How does a binder grip a surface where oily and charged groups lie side by side? The site on this target, a lysozyme inhibitor LprI N-terminal domain-containing protein from Methylobacterium, is mostly helical and mixes tryptophans, alanines and valines with glutamates, lysines and arginines. Covering the nonpolar parts is generally favorable, but any polar group buried along with them needs a partner to replace the water it loses.

The target sequence is: MRAVSDFHRTAARIGASAAFAFTAPVAHAASFDCARASTGMERLVCGDAALGSRDEILARLYSGALKVGKREAVEAWQRAWLGKAQACATAACLAEAYDERNAELQRSEGGVKVGSDFFCEEPKGNHSTLNVVGPVHGFASVSLMSNYVGPGGVEVGDVATAATDAFLDLR

The binder is a nanobody, numbered sequentially rather than by an antibody scheme, and it starts as: QLQLVESGGGLVQAGGSMRLSCAASGSISGYAFGWHRQAPGKQRELVAAIQSSGTIYDDSVKGRFTISRDNTKNTVYLQMNSLKVEDTAVYYCARLKGFYTFEPDYWGQGTQVTVSS

Here is the predicted structure of the unmutated complex.
Amino acid sequence: MRAVSDFHRTAARIGASAAFAFTAPVAHAASFDCARASTGMERLVCGDAALGSRDEILARLYSGALKVGKREAVEAWQRAWLGKAQACATAACLAEAYDERNAELQRSEGGVKVGSDFFCEEPKGNHSTLNVVGPVHGFASVSLMSNYVGPGGVEVGDVATAATDAFLDLR
Amino acid sequence: QLQLVESGGGLVQAGGSMRLSCAASGSISGYAFGWHRQAPGKQRELVAAIQSSGTIYDDSVKGRFTISRDNTKNTVYLQMNSLKVEDTAVYYCARLKGFYTFEPDYWGQGTQVTVSS
């Protein structure tokens, strides 16, 4: 309950930031108003521009997941992630947590309809899908998934999947 | 087709422990998995779920059950401690369709767990 409430407060904070219009800086480094940062995680995010971009990218991906998924499941998985992320004591720990979560959502079957998708197919049925979310404050989250069909074919499960994720500084 | 094979079930006394294993015929990396159970006369229910970014538990098993995975062995585990008679069920491993649903797309055959008083 508290984790869902805290996440919903975080995910919706751009809207809630309107209540602090006088004191809230326009430079939102994250999906929430940094003048209202109250947790160790929020302070780490607000003190690091790349983490702020990661958080805003996750907010976009999460919003997309709510549009295509079952709300209860989307909220439960996000609550589970938030619990793991809130245990981070360093910016590096939190960056890894964000990158892992963003990549999961970017690679979701059917897609969460966020960012830009690129599809590459080779003649033998091998294919790759690239999803790019950003630039957000000069950073982008990139997820590449490749599928390789082996000699046995798909009917016997001879399909190898490789995933490569990156968080890019485009500044 | 992905194959999931459960093992480790059997008879155990109340208060005891048991570990279930779910061996996958392919990579489990990047996928969500669930352990479900079906008690006699009841609907199959999700007990625990895991993905790289976190775990979820049904309230009836929190603190007693632990879901885990080993990507190098393509295996998902369920450690069950402090077992109760009401934990008696067939336990099923499943791969979930995505990170925004609990719907499975592949099921194992199941393994019986019987908790005696």
């Amino acid at each position: 309950m508290r984790a869902v409430s805290d996440f919903h407060r975080t995910a919706a904070r751009i809207g809630a930031s309107a209540a602090f219009a006088f004191t809230a800086p326009v430079a939102h480094a994250a999906s929430f108003d940094c003048a209202r940062a109250s947790t160790g995680m929020e302070r780490l995010v607000c003190g690091d521009a790349a983490l702020g971009s990661r958080d805003e990218i996750l907010a976009r991906l999460y919003s997309g997941a709510l549009k295509v998924g079952k709300r209860e499941a989307v909220e439960a998985w996000q609550r589970a992630w938030l619990g793991k992320a809130q245990a981070c004591a360093t910016a590096a720990c939190l960056a890894e947590a964000y990158d892992e979560r963003n990549a999961e959502l970017q690679r979701s079957e059917g897609g969460v309809k966020v960012g830009s998708d690129f599809f590459c197919e080779e003649p033998k049925g091998n294919h790759s899908t690239l999803n790019v979310v950003g630039p957000v404050h000069g950073f982008a989250s990139v997820s590449l998934m490749s599928n390789y069909v082996g000699p046995g074919g798909v009917e016997v499960g001879d399909v190898a999947t490789a995933a490569t994720d990156a968080f890019l500084d485009l500044r | 087709q992905l194959q999931l094979v459960e093992s480790g079930g059997g008879l155990v006394q109340a208060g005891g422990s048991m570990r279930l294993s779910c061996a996958a015929s392919g990579s489990i990396s990047g996928y969500a998995f669930g352990w479900h159970r079906q008690a006699p006369g009841k609907q199959r229910e999700l007990v625990a779920a895991i993905q790289s970014s976190g775990t979820i538990y049904d309230d009836s098993v929190k603190g007693r059950f632990t879901i885990s995975r080993d990507n190098t062995k393509n295996t998902v585990y369920l450690q069950m401690n402090s077992l109760k008679v009401e934990d008696t069920a067939v336990y099923y491993c499943a791969r979930l369709k995505g990170f925004y649903t609990f719907e499975p797309d592949y099921w194992g055959q199941g393994t019986q767990v019987t908790v005696s008083s």

All structures and outcomes here are computed predictions, and none has been measured. Each candidate is compared with the parent sequence, the best design up to that point, and every change is in the binder.

What does p.Gly54Pro/p.Ile56Val do to the CDR2 loop? Gly54 grazes target Trp77 and Ala80, while Ile56 rests on target Ala76 and Trp77. The pair is predicted to be strongly damaging, and no reliable bound arrangement emerges. Proline may forbid a backbone shape that glycine allows, though this candidate cannot separate the two changes.

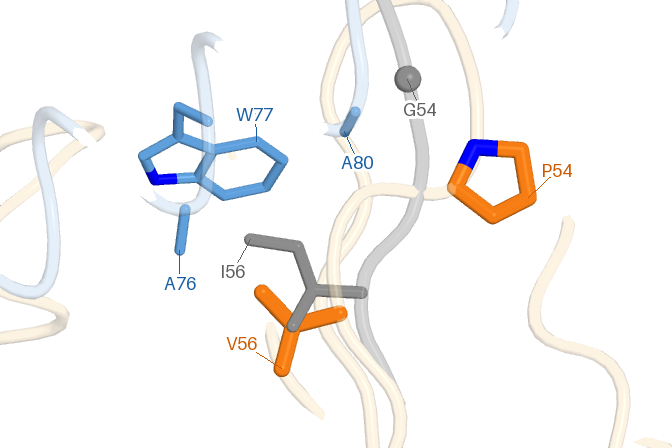
The p.Gly54Pro/p.Ile56Val candidate is overlaid on the parent's pose, with old side chains gray, new ones orange, and target Ala76, Trp77 and Ala80 blue. Each close-up shows one of several predicted models, with close polar atoms joined by dashes; the text counts only contacts that most of the models share.

How does p.Ser53Asn/p.Phe99Leu fare? Both original residues meet target Glu104, Ser53 through hydrogen bonds and Phe99, in CDR3, through packing. This candidate is a poorer predicted binder. Leu99 still leans on the glutamate, but Asn53 lies against target Trp81 and Glu100 instead. Taking hydrogen bonds away from a carboxylate is a plausible cost.

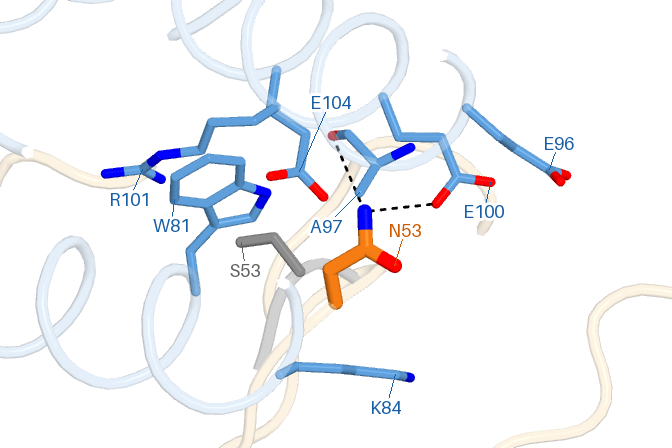
The p.Ser53Asn change is shown near target Trp81, Glu100 and Glu104.

What happens with two new aromatic rings, p.Ser52Phe/p.Gly54Phe? Ser52 uses its backbone to hydrogen-bond with target Lys84 and Glu104 and also touches target Glu100, whereas Gly54 makes only glancing contact. The changes are predicted to be highly deleterious. The binder cannot be placed with confidence, perhaps because this turn lacks room for so much bulk.

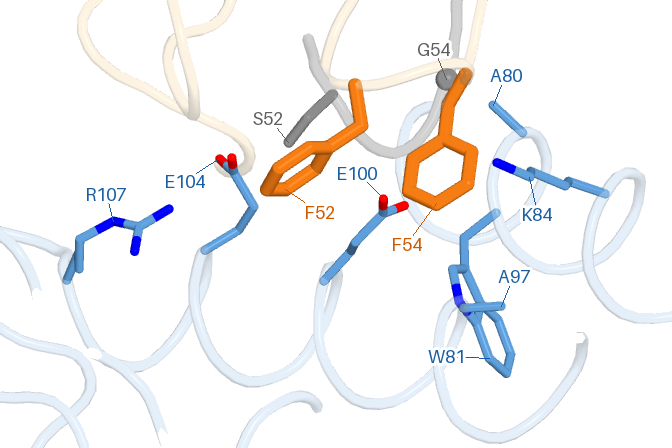
The p.Ser52Phe/p.Gly54Phe changes appear beside target Ala80, Trp81, Lys84 and Glu104.

What about p.Ser53Asp/p.Tyr100Phe? Ser53 bonds to target Glu104. Tyr100, in CDR3, lies against target Val68, Gly69 and Ser108, pairs backbones with Lys70, and hydrogen-bonds to the backbone of Glu109. The result is a far poorer predicted binder, with no dependable complex. Aspartate may repel the nearby glutamate, and phenylalanine lacks tyrosine's hydroxyl, so either could contribute.

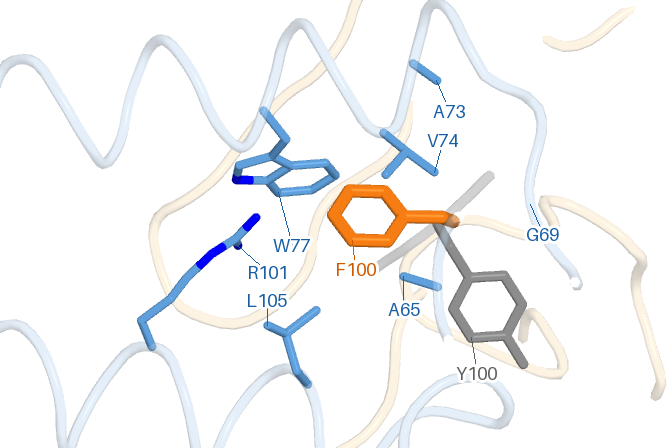
The p.Tyr100Phe change is drawn among target Ala65, Gly69, Val74 and Leu105.

How do the peripheral changes p.Tyr31Gln/p.Thr101Val play out? Tyr31, in CDR1, brushes target Thr161, and Thr101, in CDR3, skims target Lys70, Ala73 and Trp77. Together they are predicted to be damaging. Gln31 finds no lasting partner, and Val101 keeps only faint contact with the lysine and alanine. Such small differences do not readily explain the result.

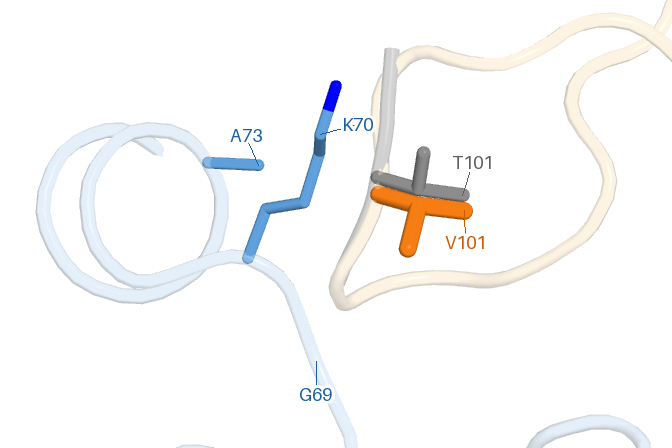
The p.Thr101Val change sits near target Gly69, Lys70 and Ala73.

What follows from p.Thr55Glu/p.Phe99Thr? Thr55, in CDR2, only just reaches target Trp77 and Ala80, and Phe99 presses on target Glu104. This pair is predicted to be advantageous and becomes the parent sequence. Glu55 stays peripheral, while Thr99 hydrogen-bonds to target Arg101 and nestles against Leu105. Binder Phe102 gains target Ala76, and target Glu109 loses both its bond to binder Tyr100 and its closeness to the like-charged binder Asp105. A small hydroxyl-bearing residue probably suits the charged surroundings of position 99 better than a phenyl ring, although neither change is tested alone.

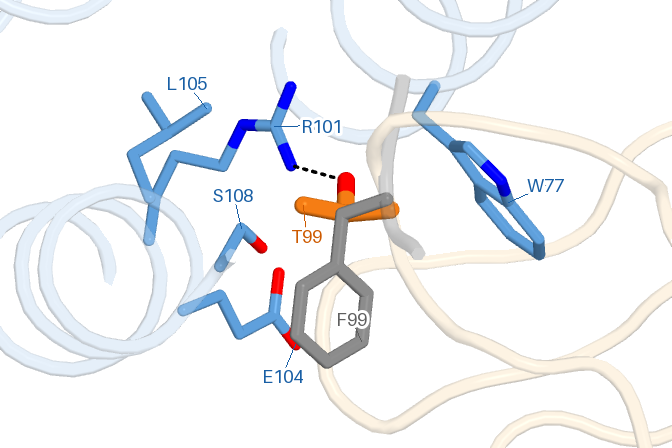
The p.Phe99Thr change is shown with target Arg101, Glu104 and Leu105.

Where does p.Ile50Phe/p.Phe102Tyr lead? Ile50, in CDR2, has marginal contact with target Trp77, while Phe102, in CDR3, covers target Ala73, Ala76 and Trp77. The combination is predicted to be severely deleterious. Tyr102 retains only Ala73, Phe50 gains nothing, and binder Asp105 is again near target Glu109. An added hydroxyl may fit this nonpolar patch badly, or the larger residue at 50 may disturb the loops.

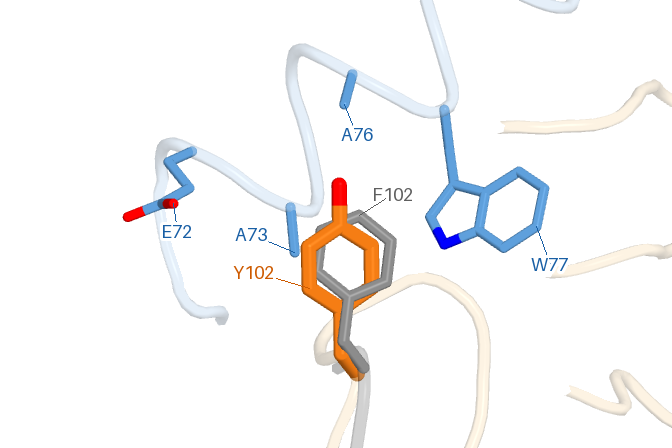
The p.Phe102Tyr change faces target Ala73, Ala76 and Trp77.

How does CDR2 respond to p.Ser52Thr/p.Ile56Pro? Ser52 contacts target Lys84 and Glu100, and Ile56 lies over target Ala76 and Trp77. This is a much poorer predicted binder, for which no convincing pose is found. Proline removes a backbone hydrogen-bond donor and threonine branches next to the backbone, so either might distort the loop.

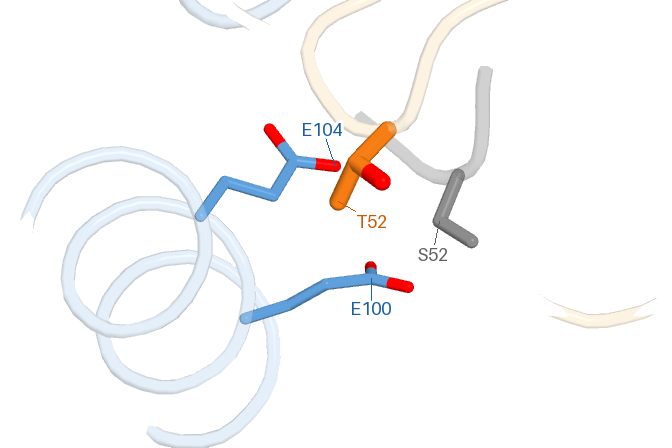
The p.Ser52Thr change is superimposed on the parent's pose near target Glu100 and Glu104.

What comes of shortening two side chains with p.Gln51Ser/p.Ile56Val? In CDR2, Gln51 rests against target Trp77 and Glu104, and Ile56 against target Ala76 and Trp77. The changes are predicted to be beneficial, and both join the parent sequence. Ser51 keeps the tryptophan contact and now hydrogen-bonds to the glutamate, while Val56 keeps isoleucine's partners. Binder Ser53 gains a backbone bond with target Trp81, Thr99 reaches target Trp77, and Tyr100 reaches target Gly111. The smaller pair may let both loops settle closer. Valine's presence here also points to Pro54 as the likelier problem in the first candidate.

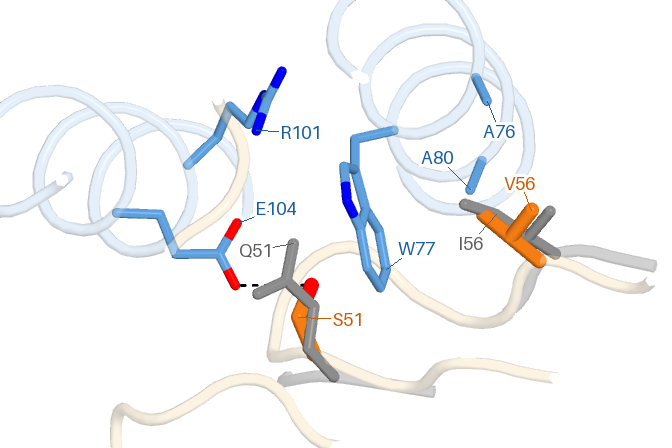
The p.Gln51Ser/p.Ile56Val changes appear with target Ala76, Trp77 and Glu104.

What is the effect of p.Leu96Ile/p.Gly98Arg in CDR3? Both original residues lightly touch target Trp77, and Gly98 also grazes target Ser108. The pair is predicted to be damaging. Arg98 packs against that serine and bonds to the backbone of target Glu109, but binder Tyr100 loses its packing and hydrogen bond with target Leu105. The new contacts may come at the expense of more valuable ones.

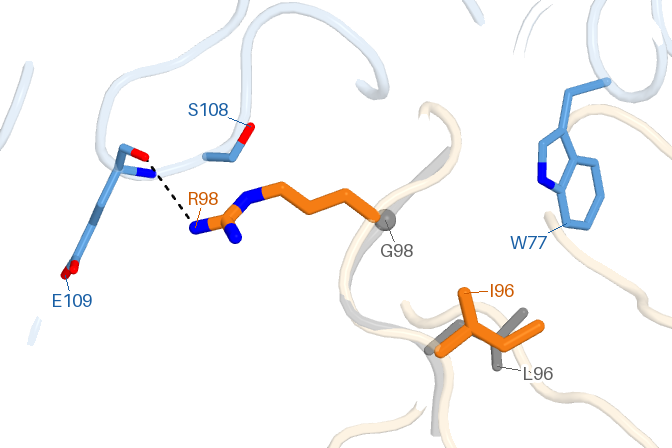
The p.Leu96Ile/p.Gly98Arg changes are drawn with target Trp77, Ser108 and Glu109.

And p.Glu55Thr/p.Leu96Phe, which restores the starting residue at 55? Glu55 scarcely meets target Ala80, and Leu96 is at the edge of target Trp77. The candidate is a poorer predicted binder. Binder Phe96 and Ala32 now both lie against the tryptophan, but Tyr100 loses target Ala65 and Val68 and its bond to Leu105. Again, a local gain seems to unseat the tyrosine.

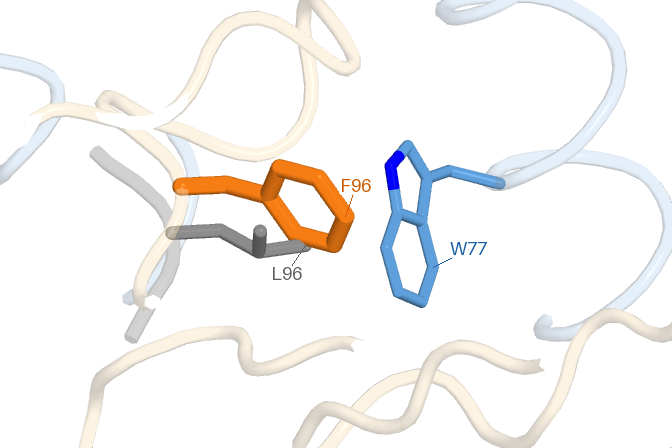
The p.Leu96Phe change is shown beside target Trp77.

What if one residue grows and another shrinks, as in p.Ser51Phe/p.Tyr100Ser? Ser51 touches target Trp77 and bonds to Glu104. Tyr100 now spans target Ala65, Val68, Gly69, Leu105, Ser108 and Gly111. The exchange is predicted to be strongly deleterious. Phe51 touches serine's former partners without the hydrogen bond, and Ser100 keeps only the backbone pairing with target Lys70. Both losses probably matter.

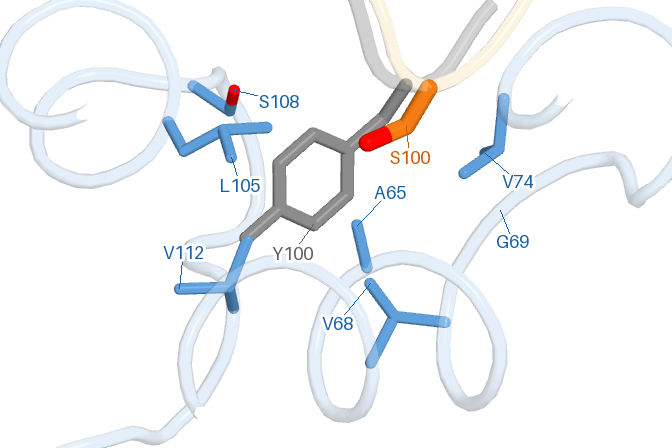
The p.Tyr100Ser change lies among target Ala65, Val68, Leu105 and Ser108.

How does CDR3 take the branched side chains of p.Tyr100Thr/p.Phe102Ile? Tyr100 occupies the space between target Val68 and Leu105, and Phe102 covers target Ala73, Ala76 and Trp77. These changes are predicted to be deleterious. Thr100 holds the backbone bond to target Lys70 but packs against only Ala65 and Val74, while Ile102 hardly reaches target Ala73. The shorter residues apparently cannot cover what the rings do.

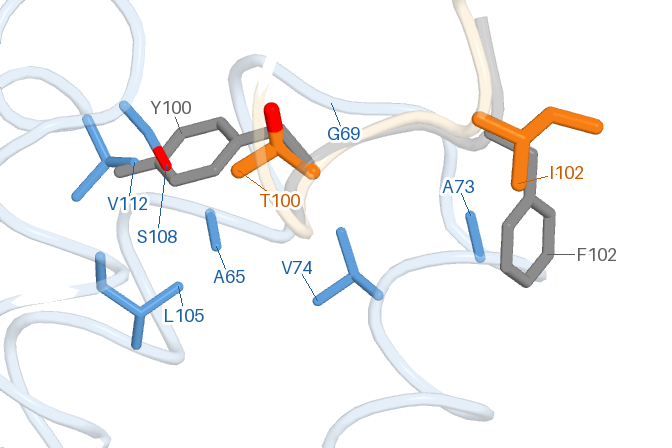
The p.Tyr100Thr/p.Phe102Ile changes are shown with target Ala65, Ala73 and Val74.

What does p.Val56Ile/p.Tyr100Pro bring? Val56 sits on target Ala76 and Trp77, and Tyr100 supplements its packing with bonds to the backbones of target Lys70 and Leu105. The outcome is a far poorer predicted binder. Ile56 keeps valine's contacts, but Pro100 touches just target Val68 and Val112 and makes neither bond. Proline, with no backbone NH or hydroxyl to offer, is the likelier cause.

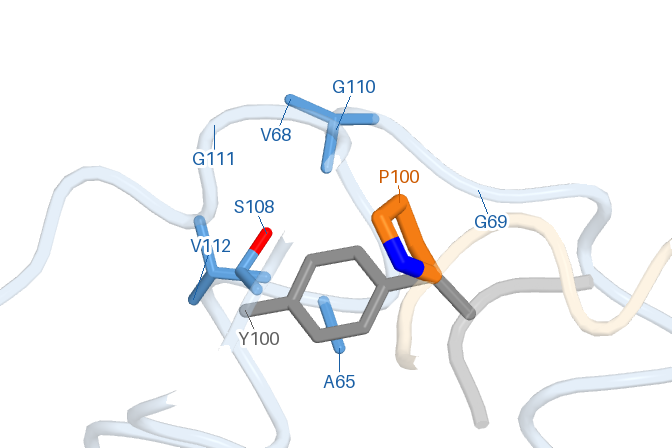
The p.Tyr100Pro change appears near target Val68, Gly69 and Val112.

How do the more polar residues of p.Ile50Tyr/p.Phe102Asn fare? Ile50 skims target Trp77, and Phe102 lies across that tryptophan and its neighboring alanines. The pair is predicted to be damaging. Tyr50 remains marginal, while Asn102 touches target Ala73 and hydrogen-bonds to Trp77. Other polar links appear, including a salt bridge from binder Glu103 to target Lys70, but Tyr100 lets go of target Leu105. The added bonds seem not to repay the lost packing.

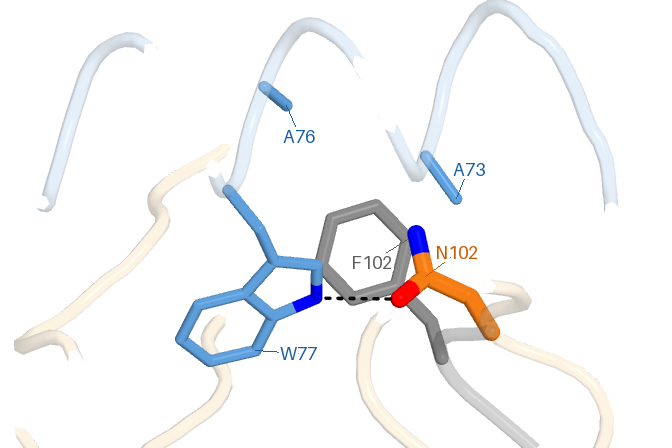
The p.Phe102Asn change is drawn against target Ala73, Ala76 and Trp77.

What happens with p.Gly30Glu/p.Ala49Tyr? The backbone of Gly30, in CDR1, bonds to target Arg107, and Ala49, in CDR2, abuts target Trp77. The changes are predicted to be severely damaging and leave the binder without a trustworthy placement. Tyrosine may be too large for a space that suits a methyl group, or CDR1 may need glycine's flexibility.

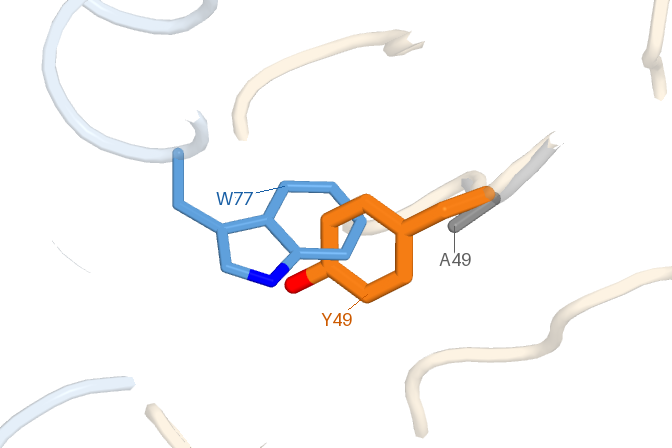
The p.Ala49Tyr change is overlaid on the parent's pose beside target Trp77.

What about p.Tyr100Arg/p.Thr101Val? Tyr100 packs broadly and bonds to target Lys70 and Leu105, while Thr101 lightly touches target Lys70, Ala73 and Trp77. This candidate is a poorer predicted binder. Arg100 keeps the lysine bond and much packing, and adds bonds to the backbones of target Ser108, Glu109 and Gly111, but loses Leu105. Val101 settles against target Lys70. Stripping water from a charged arginine may cost more than its bonds return, though valine also appears in an earlier unfavorable pair and could share the blame.

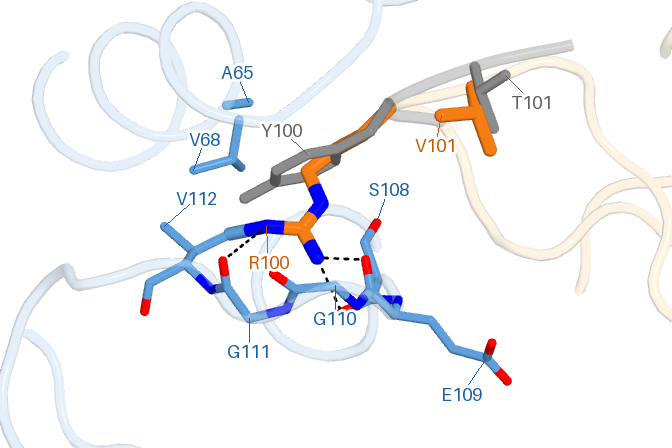
The p.Tyr100Arg/p.Thr101Val changes are shown with target Val68, Ser108, Glu109 and Gly111.

The best design overall carries p.Gln51Ser/p.Thr55Glu/p.Ile56Val/p.Phe99Thr and is a far better predicted binder than the starting nanobody. Its confidently modelled interface comes from this sequence: QLQLVESGGGLVQAGGSMRLSCAASGSISGYAFGWHRQAPGKQRELVAAISSSGEVYDDSVKGRFTISRDNTKNTVYLQMNSLKVEDTAVYYCARLKGTYTFEPDYWGQGTQVTVSS

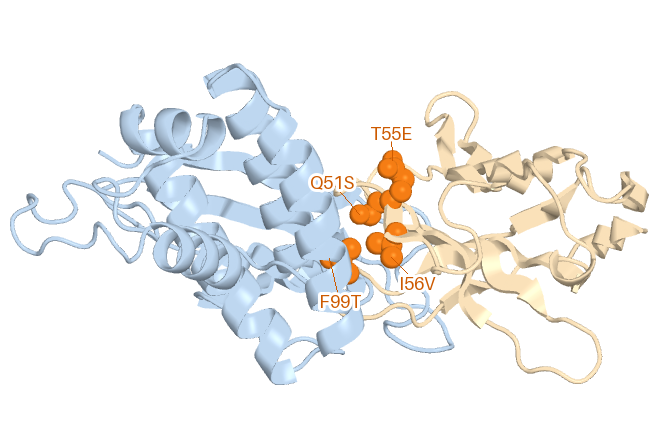
The whole final complex shows the target in pale blue and the binder in pale orange, with side chains that differ from the start as orange spheres.

The predictions favor a binder that surrounds target Trp77 with compact side chains (Ala49, Ser51, Val56 and Thr99) and lays a plain aromatic ring, Phe102, across it and the adjacent alanines. On the charged side of the site they favor small hydrogen-bonding residues. Binder serines 51 to 53 engage target Glu104, the backbones of Ser52 and Ser53 hold target Lys84 and Trp81 respectively, and Thr99 bonds to target Arg101 and Ser108. Binder Gly30 adds a backbone link to target Arg107. At binder position 100 they favor tyrosine, which combines broad packing with bonds to the backbones of target Lys70 and Leu105.

Because every change comes in a pair, the warnings about single positions are inferences. The predictions disfavor bulky rings in the stretch from 49 to 54, proline at 54, 56 or 100, an acid facing target Glu104, and replacement of either Tyr100 or Phe102. Binder Asp105 lies near target Glu109 in the final model, a possible repulsion that no candidate tests directly. Above all, the predictions favor keeping Tyr100 seated over adding contacts that displace it.